# Reading a binder interface one swap at a time: an ArsR-type HTH domain

The target is an HTH arsR-type domain-containing protein from Frigoribacterium.

Target sequence: MSPFVVLSDPVRHEIVELLCRGAASSGDIATMIHDSTGKGWSSVSHHLGVLRESGFTLVLEDGPTRYHFLADAWLDLVDQAVDEWRDVWSEGGADRELGWVVPVHRLRVRRGVVTEPEPSATSAPLRSARPGAGRLNLSERGIGRSPWARDADGGGGFE

Starting binder sequence: MDIDLTRMEEQVFRWFVSRIREKVEEGEFESADKLLSQARDFMREQGKDEDTVDKYESEIIKEVLSQ

Co-folded model of the target and the binder:
């Protein structure tokens, strides 16, 4: 399970925030979550299991009482996931500098799952064009094109 | 302490000291011994050699016996 999915759940997010301050028993965690969300023991027990199985937490026992701790590597799991996205971003850098537009109309999309792209979509001749970005800088023409650059479709990193 | 611990291993050390001190103060010596055994197992699970495991246990005992 992706670390982003692990932390995206509001209950697991609250549990991790609590454990950043110190260890907590299963009972105390369940009480806190019930007070804040109304969720019952079996829901909280499930979330604690997800955290442990994903490597975010470990458990130590004192008799019948179970105490949960954040594992040393829990943030490293998040950092690794970010680094994977940095690699994806870096791989597309040359295409973005050339003004490459993804030919989404050639992708096969099925119920939120993108399947195989058509081969011509990844090797379009436009990408082989010399990067003349400095020669075609539209802002140098004194035309009001800057407002269009503020519309960051799907990109965010523009801002 | 003269052993190299991660932050989580230090947190767990203090947790063991707290739990064991409580058992000793209550006269629950079997429970205290069980927790010491668990502390050794914990450090083995962290990949520590037996010299480190021995030092970790020794430091817990030292802390429990000090005020």
């Amino acid at each position: 399970m992706s670390p982003f999915v692990v932390l995206s759940d509001p209950v697991r997010h609250e549990i991790v925030e609590l454990l950043c301050r110190g260890a907590a028993s299963s009972g105390d965690i369940a009480t806190m979550i019930h007070d804040s969300t109304g969720k019952g023991w079996s829901s909280v027990s499930h979330h604690l299991g997800v955290l442990r199985e994903s490597g975010f937490t470990l458990v130590l026992e004192d008799g019948p009482t179970r105490y949960h701790f954040l594992a040393d590597a829990w943030l490293d799991l998040v950092d690794q996931a970010v680094d994977e996205w940095r690699d994806v971003w870096s791989e597309g850098g040359a295409d973005r500098e050339l003004g490459w537009v993804v030919p989404v109309h050639r992708l096969r999309v099925r119920r939120g799952v993108v399947t195989e792209p058509e081969p011509s979509a990844t090797s379009a001749p436009l990408r082989s064009a010399r990067p003349g970005a400095g020669r075609l800088n539209l802002s140098e023409r004194g035309i009001g094109r800057s407002p269009w650059a503020r519309d960051a479709d799907g990109g965010g990193g523009f801002e | 302490m003269d052993i190299d611990l991660t932050r989580m291993e230090e947190q767990v050390f203090r947790w063991f000291v707290s739990r064991i001190r409580e058992k000793v103060e209550e006269g629950e010596f079997e429970s205290a011994d069980k927790l010491l055994s668990q502390a050794r197992d914990f450090m083995r699970e962290q990949g520590k050699d037996e010299d480190t495991v021995d030092k970790y246990e020794s430091e817990i005992i030292k802390e429990v016996l000090s005020q």

Everything said here about structure or about effects on binding comes from a structure prediction model, and none of it has been measured in a laboratory.

## Phe16Arg

The starting binder is the first working design. In its first helix, Phe16 gives way to arginine. Phe16Arg would impair recognition of the target. True?

True: recognition is predicted to be impaired, and by a wide margin. In the working design, the binder's Phe16 rests against the target's Leu60, one greasy side chain against another. With Arg16 the model no longer settles on a reliable placement for the binder, so there are no new contacts to read. A likely reason is that a charged side chain is a poor partner for leucine. The working design stays as it was.

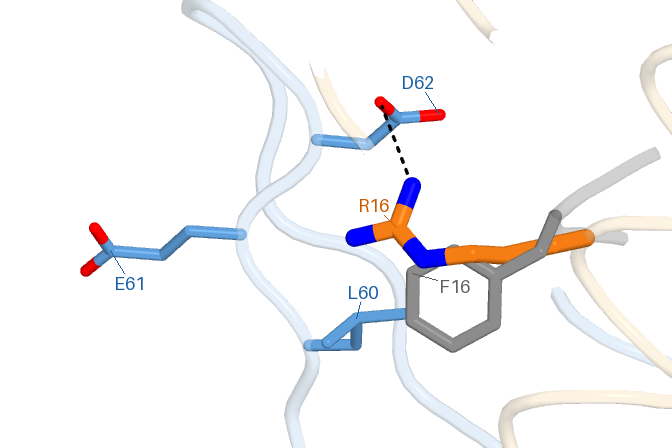
Phe16Arg in close-up, with the old side chain in gray, the new one in orange, and the target's Leu60, Glu61 and Asp62 in blue. Each close-up shows one of several predicted models, with close polar atoms joined by dashes; only those that persist from model to model count as bonds in the text.

## Arg7Gln with Phe16Tyr

This mutant carries two swaps in the first helix: Arg7 becomes glutamine and Phe16 becomes tyrosine. Is binding to the target enhanced in the double mutant?

No, it is predicted to be diminished, though less drastically than with Arg16. Residue 7 only grazes the target's Asp72, before and after. Tyr16 still lies against Leu60, as Phe16 did. The visible loss is elsewhere: the binder shifts, and its Phe42, in the second helix, leaves the target's Leu58. Tyrosine's added polarity may sit less comfortably in a greasy spot, but two swaps came together and neither can be blamed alone. The working design is unchanged.

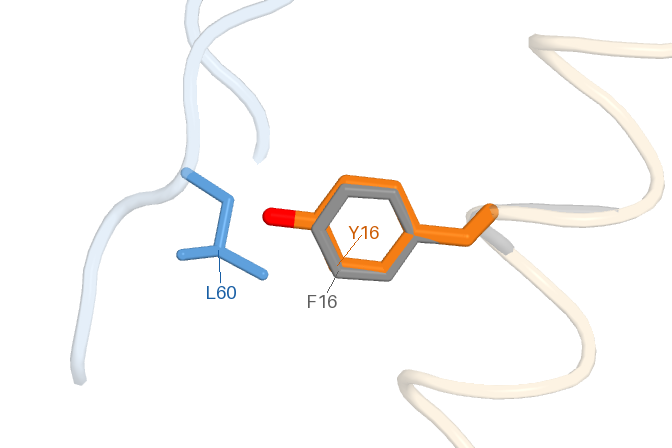
Phe16Tyr in close-up, the old binder laid onto the new pose, with the target's Leu60.

## Thr6Asn with Trp15Tyr

Here Thr6, in the loop before the first helix, becomes asparagine, and Trp15, within that helix, becomes tyrosine. Will the pair let the binder engage the target more strongly?

No, far less strongly, by prediction. Thr6 starts out hydrogen-bonded to the target's Asp72 and resting against it. Trp15 covers more ground, touching Leu60, Asp62, Tyr67 and Phe69. In the mutant neither new residue has a contact that can be trusted, because the binder's placement is itself uncertain. Tyrosine is aromatic but smaller than tryptophan, so lost coverage is a plausible cause. Still, this mutant cannot separate that from the change at residue 6. Neither swap is kept.

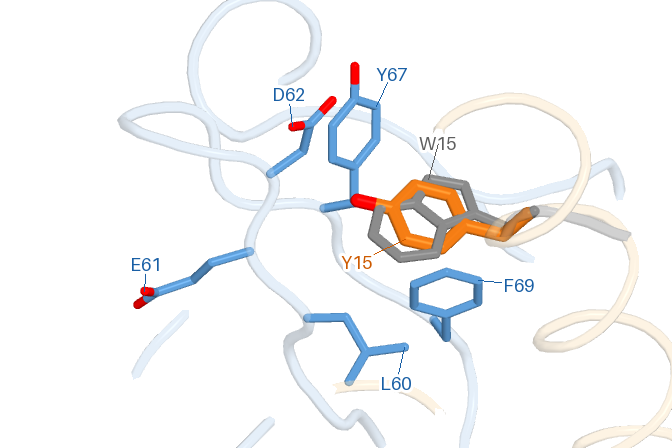
Trp15Tyr in close-up, the variant laid onto the earlier design's pose, with the target's Leu60, Glu61, Asp62, Tyr67 and Phe69.

## Phe29Tyr

Phe29 sits near the start of the binder's second helix. The swap to tyrosine keeps the ring and adds a hydroxyl group. Is Phe29Tyr harmful or helpful?

Neither, apparently: predicted binding is about the same. Phe29 has no steady contact with the target, and neither does Tyr29. The binder's placement moves a little, without a clear effect. A modest change away from the interface probably has little to act on. The working design carries on with Phe29.

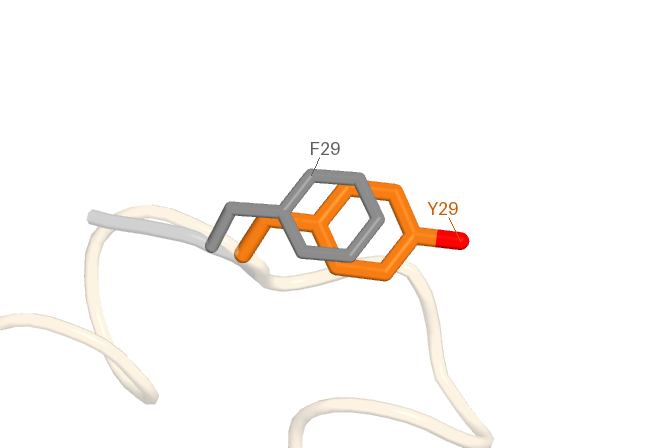
Phe29Tyr in close-up, with no target residue close enough to be drawn.

## Trp15Val

Now residue 15 changes alone, from tryptophan to valine. Trp15Val would impair recognition of the target. True?

True, and the predicted loss is large. Trp15 touches Leu60, Asp62, Tyr67 and Phe69 on the target, and once valine replaces it the model finds no dependable placement for the binder. Valine is greasy too, so greasiness alone does not seem to be enough; what it lacks is tryptophan's size and aromatic ring. Since nothing else changed, this loss belongs to position 15. It also makes Trp15Tyr a reasonable suspect in the earlier double mutant, without proving it. Trp15 stays.

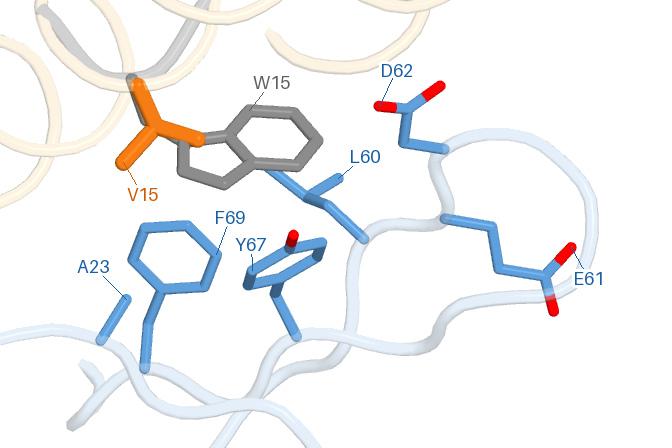
Trp15Val in close-up, the variant laid onto the earlier design's pose, with the target's Ala23, Leu60, Glu61, Asp62, Tyr67 and Phe69.

## Met8Tyr

Met8 lies at the beginning of the first helix, and this swap makes it tyrosine. Is binding to the target enhanced by the Met8Tyr variant?

No, it is predicted to be diminished. Met8 rests against the target's Leu58 and Asp72, and its backbone hydrogen-bonds to Asp72. Tyr8 keeps both side-chain contacts and adds Ala71, but the backbone bond goes. The binder shifts, and Thr6 loses both its hydrogen bond to Asp72 and its contact there. Arg19 gains Tyr67, and Glu9 is no longer close to the like-charged Asp72, yet these changes do not rescue the mutant. The bulkier ring may disturb this end of the binder. Met8 remains in the working design.

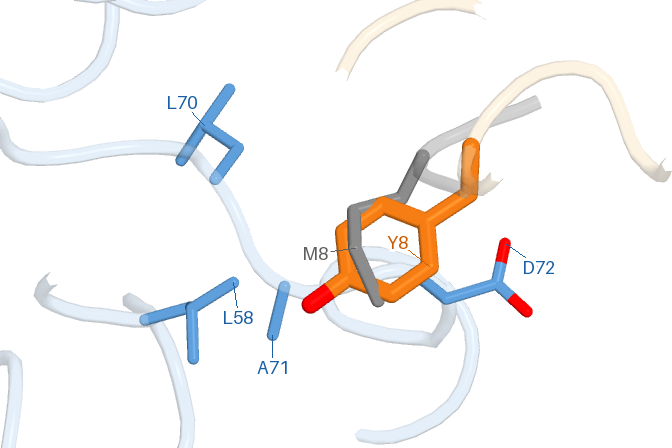
Met8Tyr in close-up, with the target's Leu58, Leu70, Ala71 and Asp72.

## Arg7Met

Next door, Arg7 becomes methionine, trading a positive charge for a neutral, greasy side chain. Will Arg7Met let the binder engage the target more strongly?

No, about as strongly, by prediction. Arg7 only brushes the target's Asp72, and Met7 does the same, while the binder shifts slightly. A positive charge near an aspartate might have been expected to matter, but at such a marginal contact it seems to count for little. This also hints that Arg7Gln was not the main problem in the earlier pair, though glutamine was never tried alone. The working design keeps Arg7.

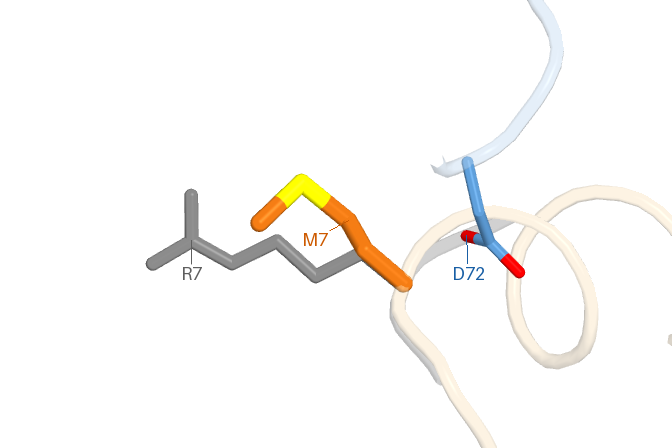
Arg7Met in close-up, with the target's Asp72.

## Gln38Ser

Gln38 is in the second helix, and its side chain hydrogen-bonds to the backbone of the target's Glu61. Serine is smaller, though still polar. Is Gln38Ser harmful or helpful?

Helpful, apparently: binding is predicted to improve. The contacts do not readily say why. Ser38 makes no steady contact with the target, so the hydrogen bond to Glu61 is simply gone. The binder shifts, and Phe42 trades the target's Leu58 for Leu60. The smaller side chain may allow a better overall fit, but that is a guess. The lesson is that a visible hydrogen bond is not always worth its place. Gln38Ser is carried forward, and the working design now has Ser38.

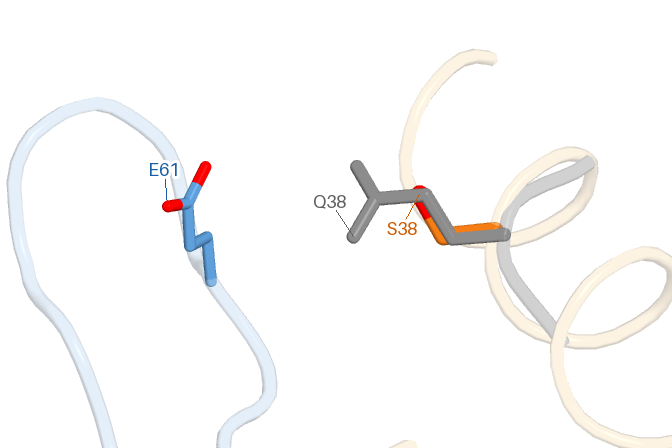
Gln38Ser in close-up, with the target's Glu61.

## Val12Ala with Phe29Tyr

In the updated design, Val12, on the first helix, shrinks to alanine while Phe29 becomes tyrosine. The double mutant would impair recognition of the target. True?

Not true; predicted recognition stays steady. Val12 lies against the target's Leu60 and Phe69, and Ala12 keeps only Leu60. The binder shifts, and Gln11 gains contacts with Leu58 and Ala71 plus a hydrogen bond to the backbone of Leu70. Against that, Thr6 loses its hydrogen bond and contact with Asp72, and Met8 loses its backbone hydrogen bond there. Gains and losses may roughly cancel. Residue 29 again has no steady contact. Neither swap is adopted.

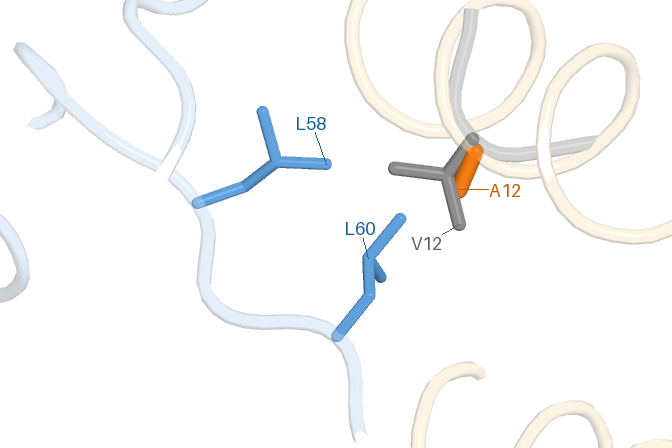
Val12Ala in close-up, the old binder laid onto the new pose, with the target's Leu58 and Leu60.

## Ser37Ala

Ser37 sits in the second helix, beside the new Ser38. Alanine removes its hydroxyl group. Is binding to the target enhanced by the Ser37Ala variant?

No, it is essentially unaltered in the prediction. Neither Ser37 nor Ala37 has a steady contact with the target, and the other contacts hold. So small a change away from the interface gives little reason to expect more. Ser37 is retained.

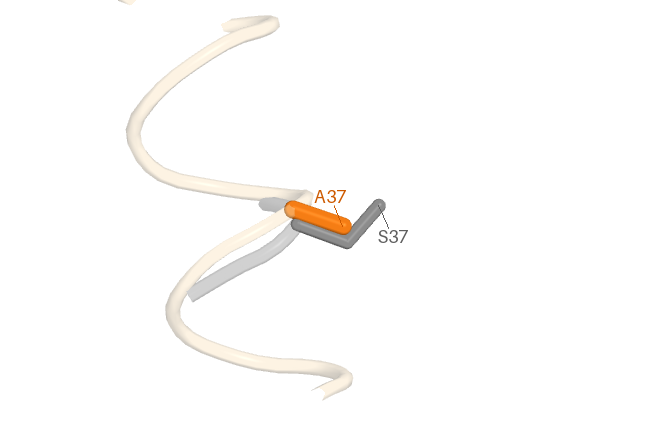
Ser37Ala in close-up, with no target residue close enough to be drawn.

## Phe29Tyr on the Ser38 design

Phe29Tyr now stands alone on the design that carries Ser38. Will it let the binder engage the target more strongly?

No, about as strongly, the model suggests. As before, the residue has no steady contact with the target in either form, and the binder moves slightly. The changed background has not given the added hydroxyl a visible role. The working design keeps Phe29.

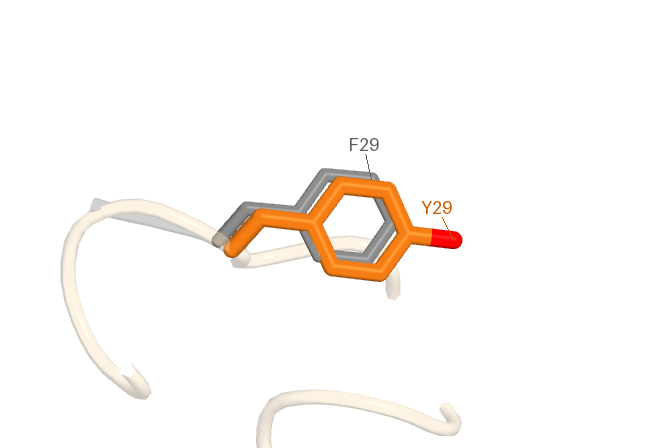
Phe29Tyr on the Ser38 design in close-up, with no target residue close enough to be drawn.

## Arg19Lys with Leu35Phe

Two swaps arrive together: Arg19, in the first helix, becomes lysine, and Leu35, in the second, becomes phenylalanine. Is the pair harmful or helpful?

Harmful, apparently, with a large predicted loss. The listed contacts would not suggest it. Arg19 forms a salt bridge with the target's Asp62 and touches Asp62 and Tyr67; Lys19 keeps all of that and adds a hydrogen bond to Tyr67. Phe35 still rests against Asp62, as Leu35 did. What changes is the binder's whole placement, which is now different. Phenylalanine's larger ring may force that, but nothing here separates the two swaps. Both are dropped.

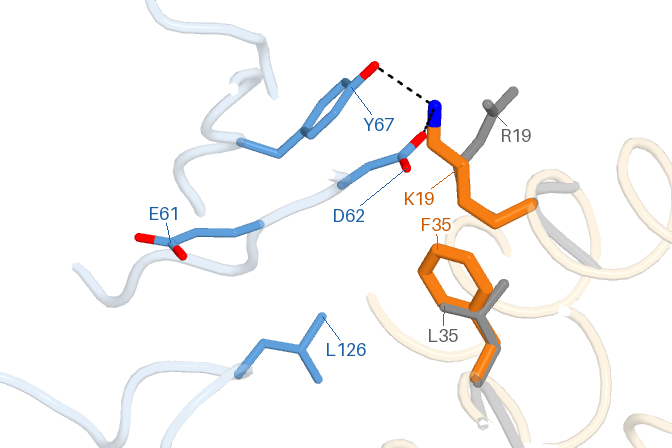
Arg19Lys and Leu35Phe in close-up, the old binder laid onto the new pose, with the target's Glu61, Asp62, Tyr67 and Leu126.

## Thr6His

Thr6, in the loop ahead of the first helix, becomes histidine, which is larger and carries a ring. Thr6His would impair recognition of the target. True?

True, recognition is predicted to be impaired. Thr6 hydrogen-bonds to the target's Asp72 and rests against it, whereas His6 hardly meets it. Phe42 also loses Leu60. Met8 gains Ala71, and Glu9 moves clear of Asp72, without making up the difference. Losing the Thr6 contacts may contribute, but the Ala12 and Tyr29 double mutant lost them too and held steady, so they cannot be the whole story. Thr6 stays.

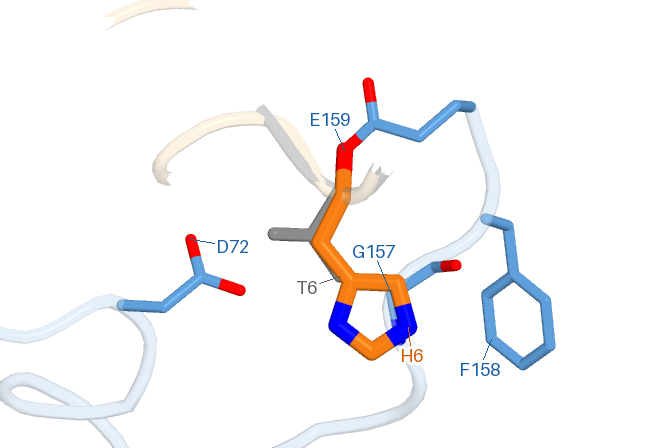
Thr6His in close-up, the old binder laid onto the new pose, with the target's Asp72, Gly157, Phe158 and Glu159.

## Met8Leu with Glu10Arg

Both swaps fall in the first helix. Met8 becomes leucine, another greasy side chain, and Glu10 becomes arginine, reversing its charge. Is binding to the target enhanced in this double mutant?

Yes, it is predicted to be enhanced. Leu8 keeps Met8's contacts with the target's Leu58 and Asp72, along with the backbone hydrogen bond to Asp72, and it adds Phe69. Residue 10 has no steady contact in either form. The extra greasy contact at Phe69 is a plausible reason, but the charge reversal came with it, so the credit stays undivided. Both swaps are carried forward, and the working design now has Leu8, Arg10 and Ser38.

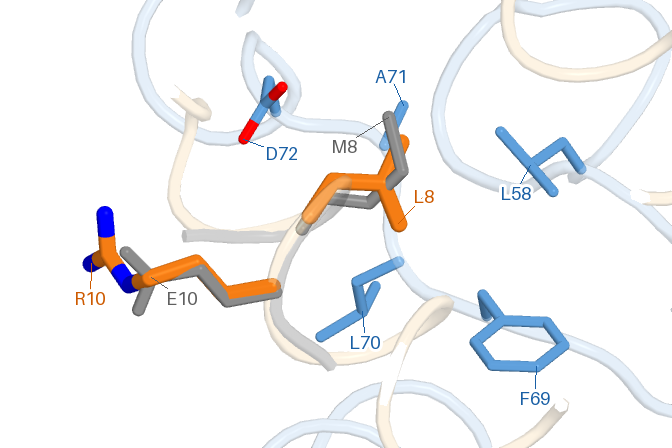
Met8Leu and Glu10Arg in close-up, with the target's Leu58, Phe69, Leu70, Ala71 and Asp72.

## Ala39Gly

Ala39 follows Ser38 in the second helix, and glycine removes its small side chain. Will Ala39Gly let the binder engage the target more strongly?

No, about as strongly, by prediction. Neither residue has a steady contact with the target, and the binder shifts only a little. Glycine generally makes helices more flexible, but no clear cost appears here. Ala39 is kept.

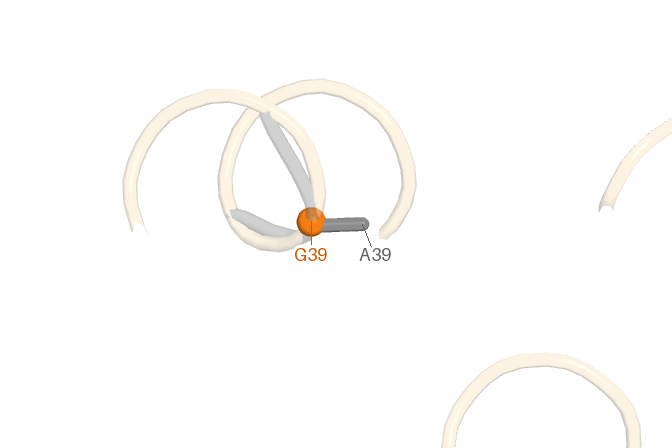
Ala39Gly in close-up, with no target residue close enough to be drawn.

## Phe29Tyr on the Leu8, Arg10 and Ser38 design

The familiar ring swap meets the newest background. Is Phe29Tyr harmful or helpful here?

Neither, apparently; predicted binding holds level. Residue 29 still has no steady contact with the target, whether phenylalanine or tyrosine, and the slight shift in placement brings no clear change. The working design keeps Phe29.

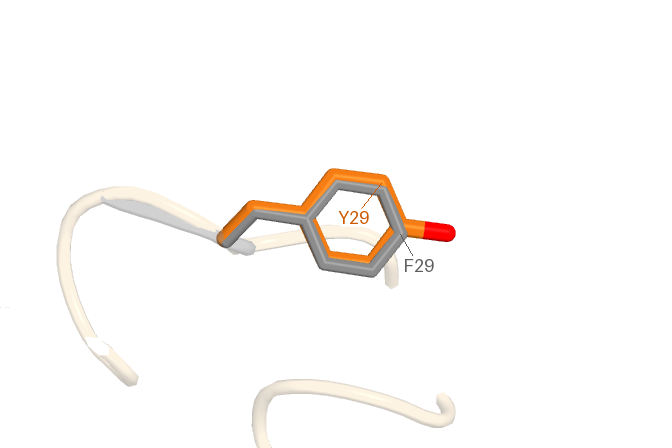
Phe29Tyr on the Leu8, Arg10 and Ser38 design in close-up, the old binder laid onto the new pose, with no target residue close enough to be drawn.

## The final design

The best design overall is the starting binder with Met8Leu, Glu10Arg and Gln38Ser. It is predicted to bind better than the start, and the model is confident in its interface.

Final binder sequence: MDIDLTRLERQVFRWFVSRIREKVEEGEFESADKLLSSARDFMREQGKDEDTVDKYESEIIKEVLSQ

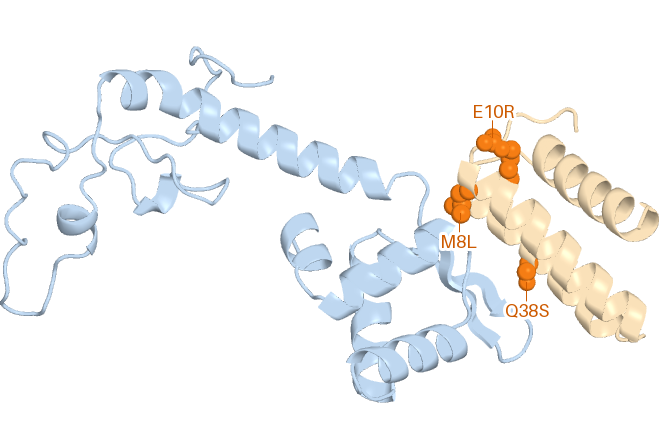
The whole final complex, with the target in pale blue, the binder in pale orange, and the side chains that differ from the start as orange spheres.

## What this target wants from a binder

The predictions favor a greasy, well-filled first helix. Position 15 matters most clearly: tryptophan spans Leu60, Asp62, Tyr67 and Phe69, and valine alone is expected to cost a great deal. Position 16 favors phenylalanine against Leu60. Arginine there is predicted to be very damaging, and tyrosine came out worse, though with a second swap alongside. Position 12 seems more forgiving, since alanine held steady in a paired test.

Position 8 favors a greasy side chain without a ring. Leucine reaches Leu58, Phe69 and Asp72 in the better design, with Arg10 sharing any credit, while tyrosine is predicted to weaken binding. At position 6, threonine suits Asp72 better than histidine does, by prediction.

The target's Asp62 draws positive charge, and the final design answers it with Arg19 and Lys23. Lysine at 19 preserved the salt bridge, but it was tried only beside Leu35Phe in a mutant that fared far worse, so both residues are best left alone until tested apart. Position 38 favors serine over glutamine, even at the price of a hydrogen bond.

Positions 29, 37 and 39 look tolerant of the small changes tried, and position 7 accepts methionine. They offer freedom, but no predicted gain so far. The predictions advise against putting charge where Phe16 meets Leu60, shrinking Trp15, or judging a swap by its contact list alone.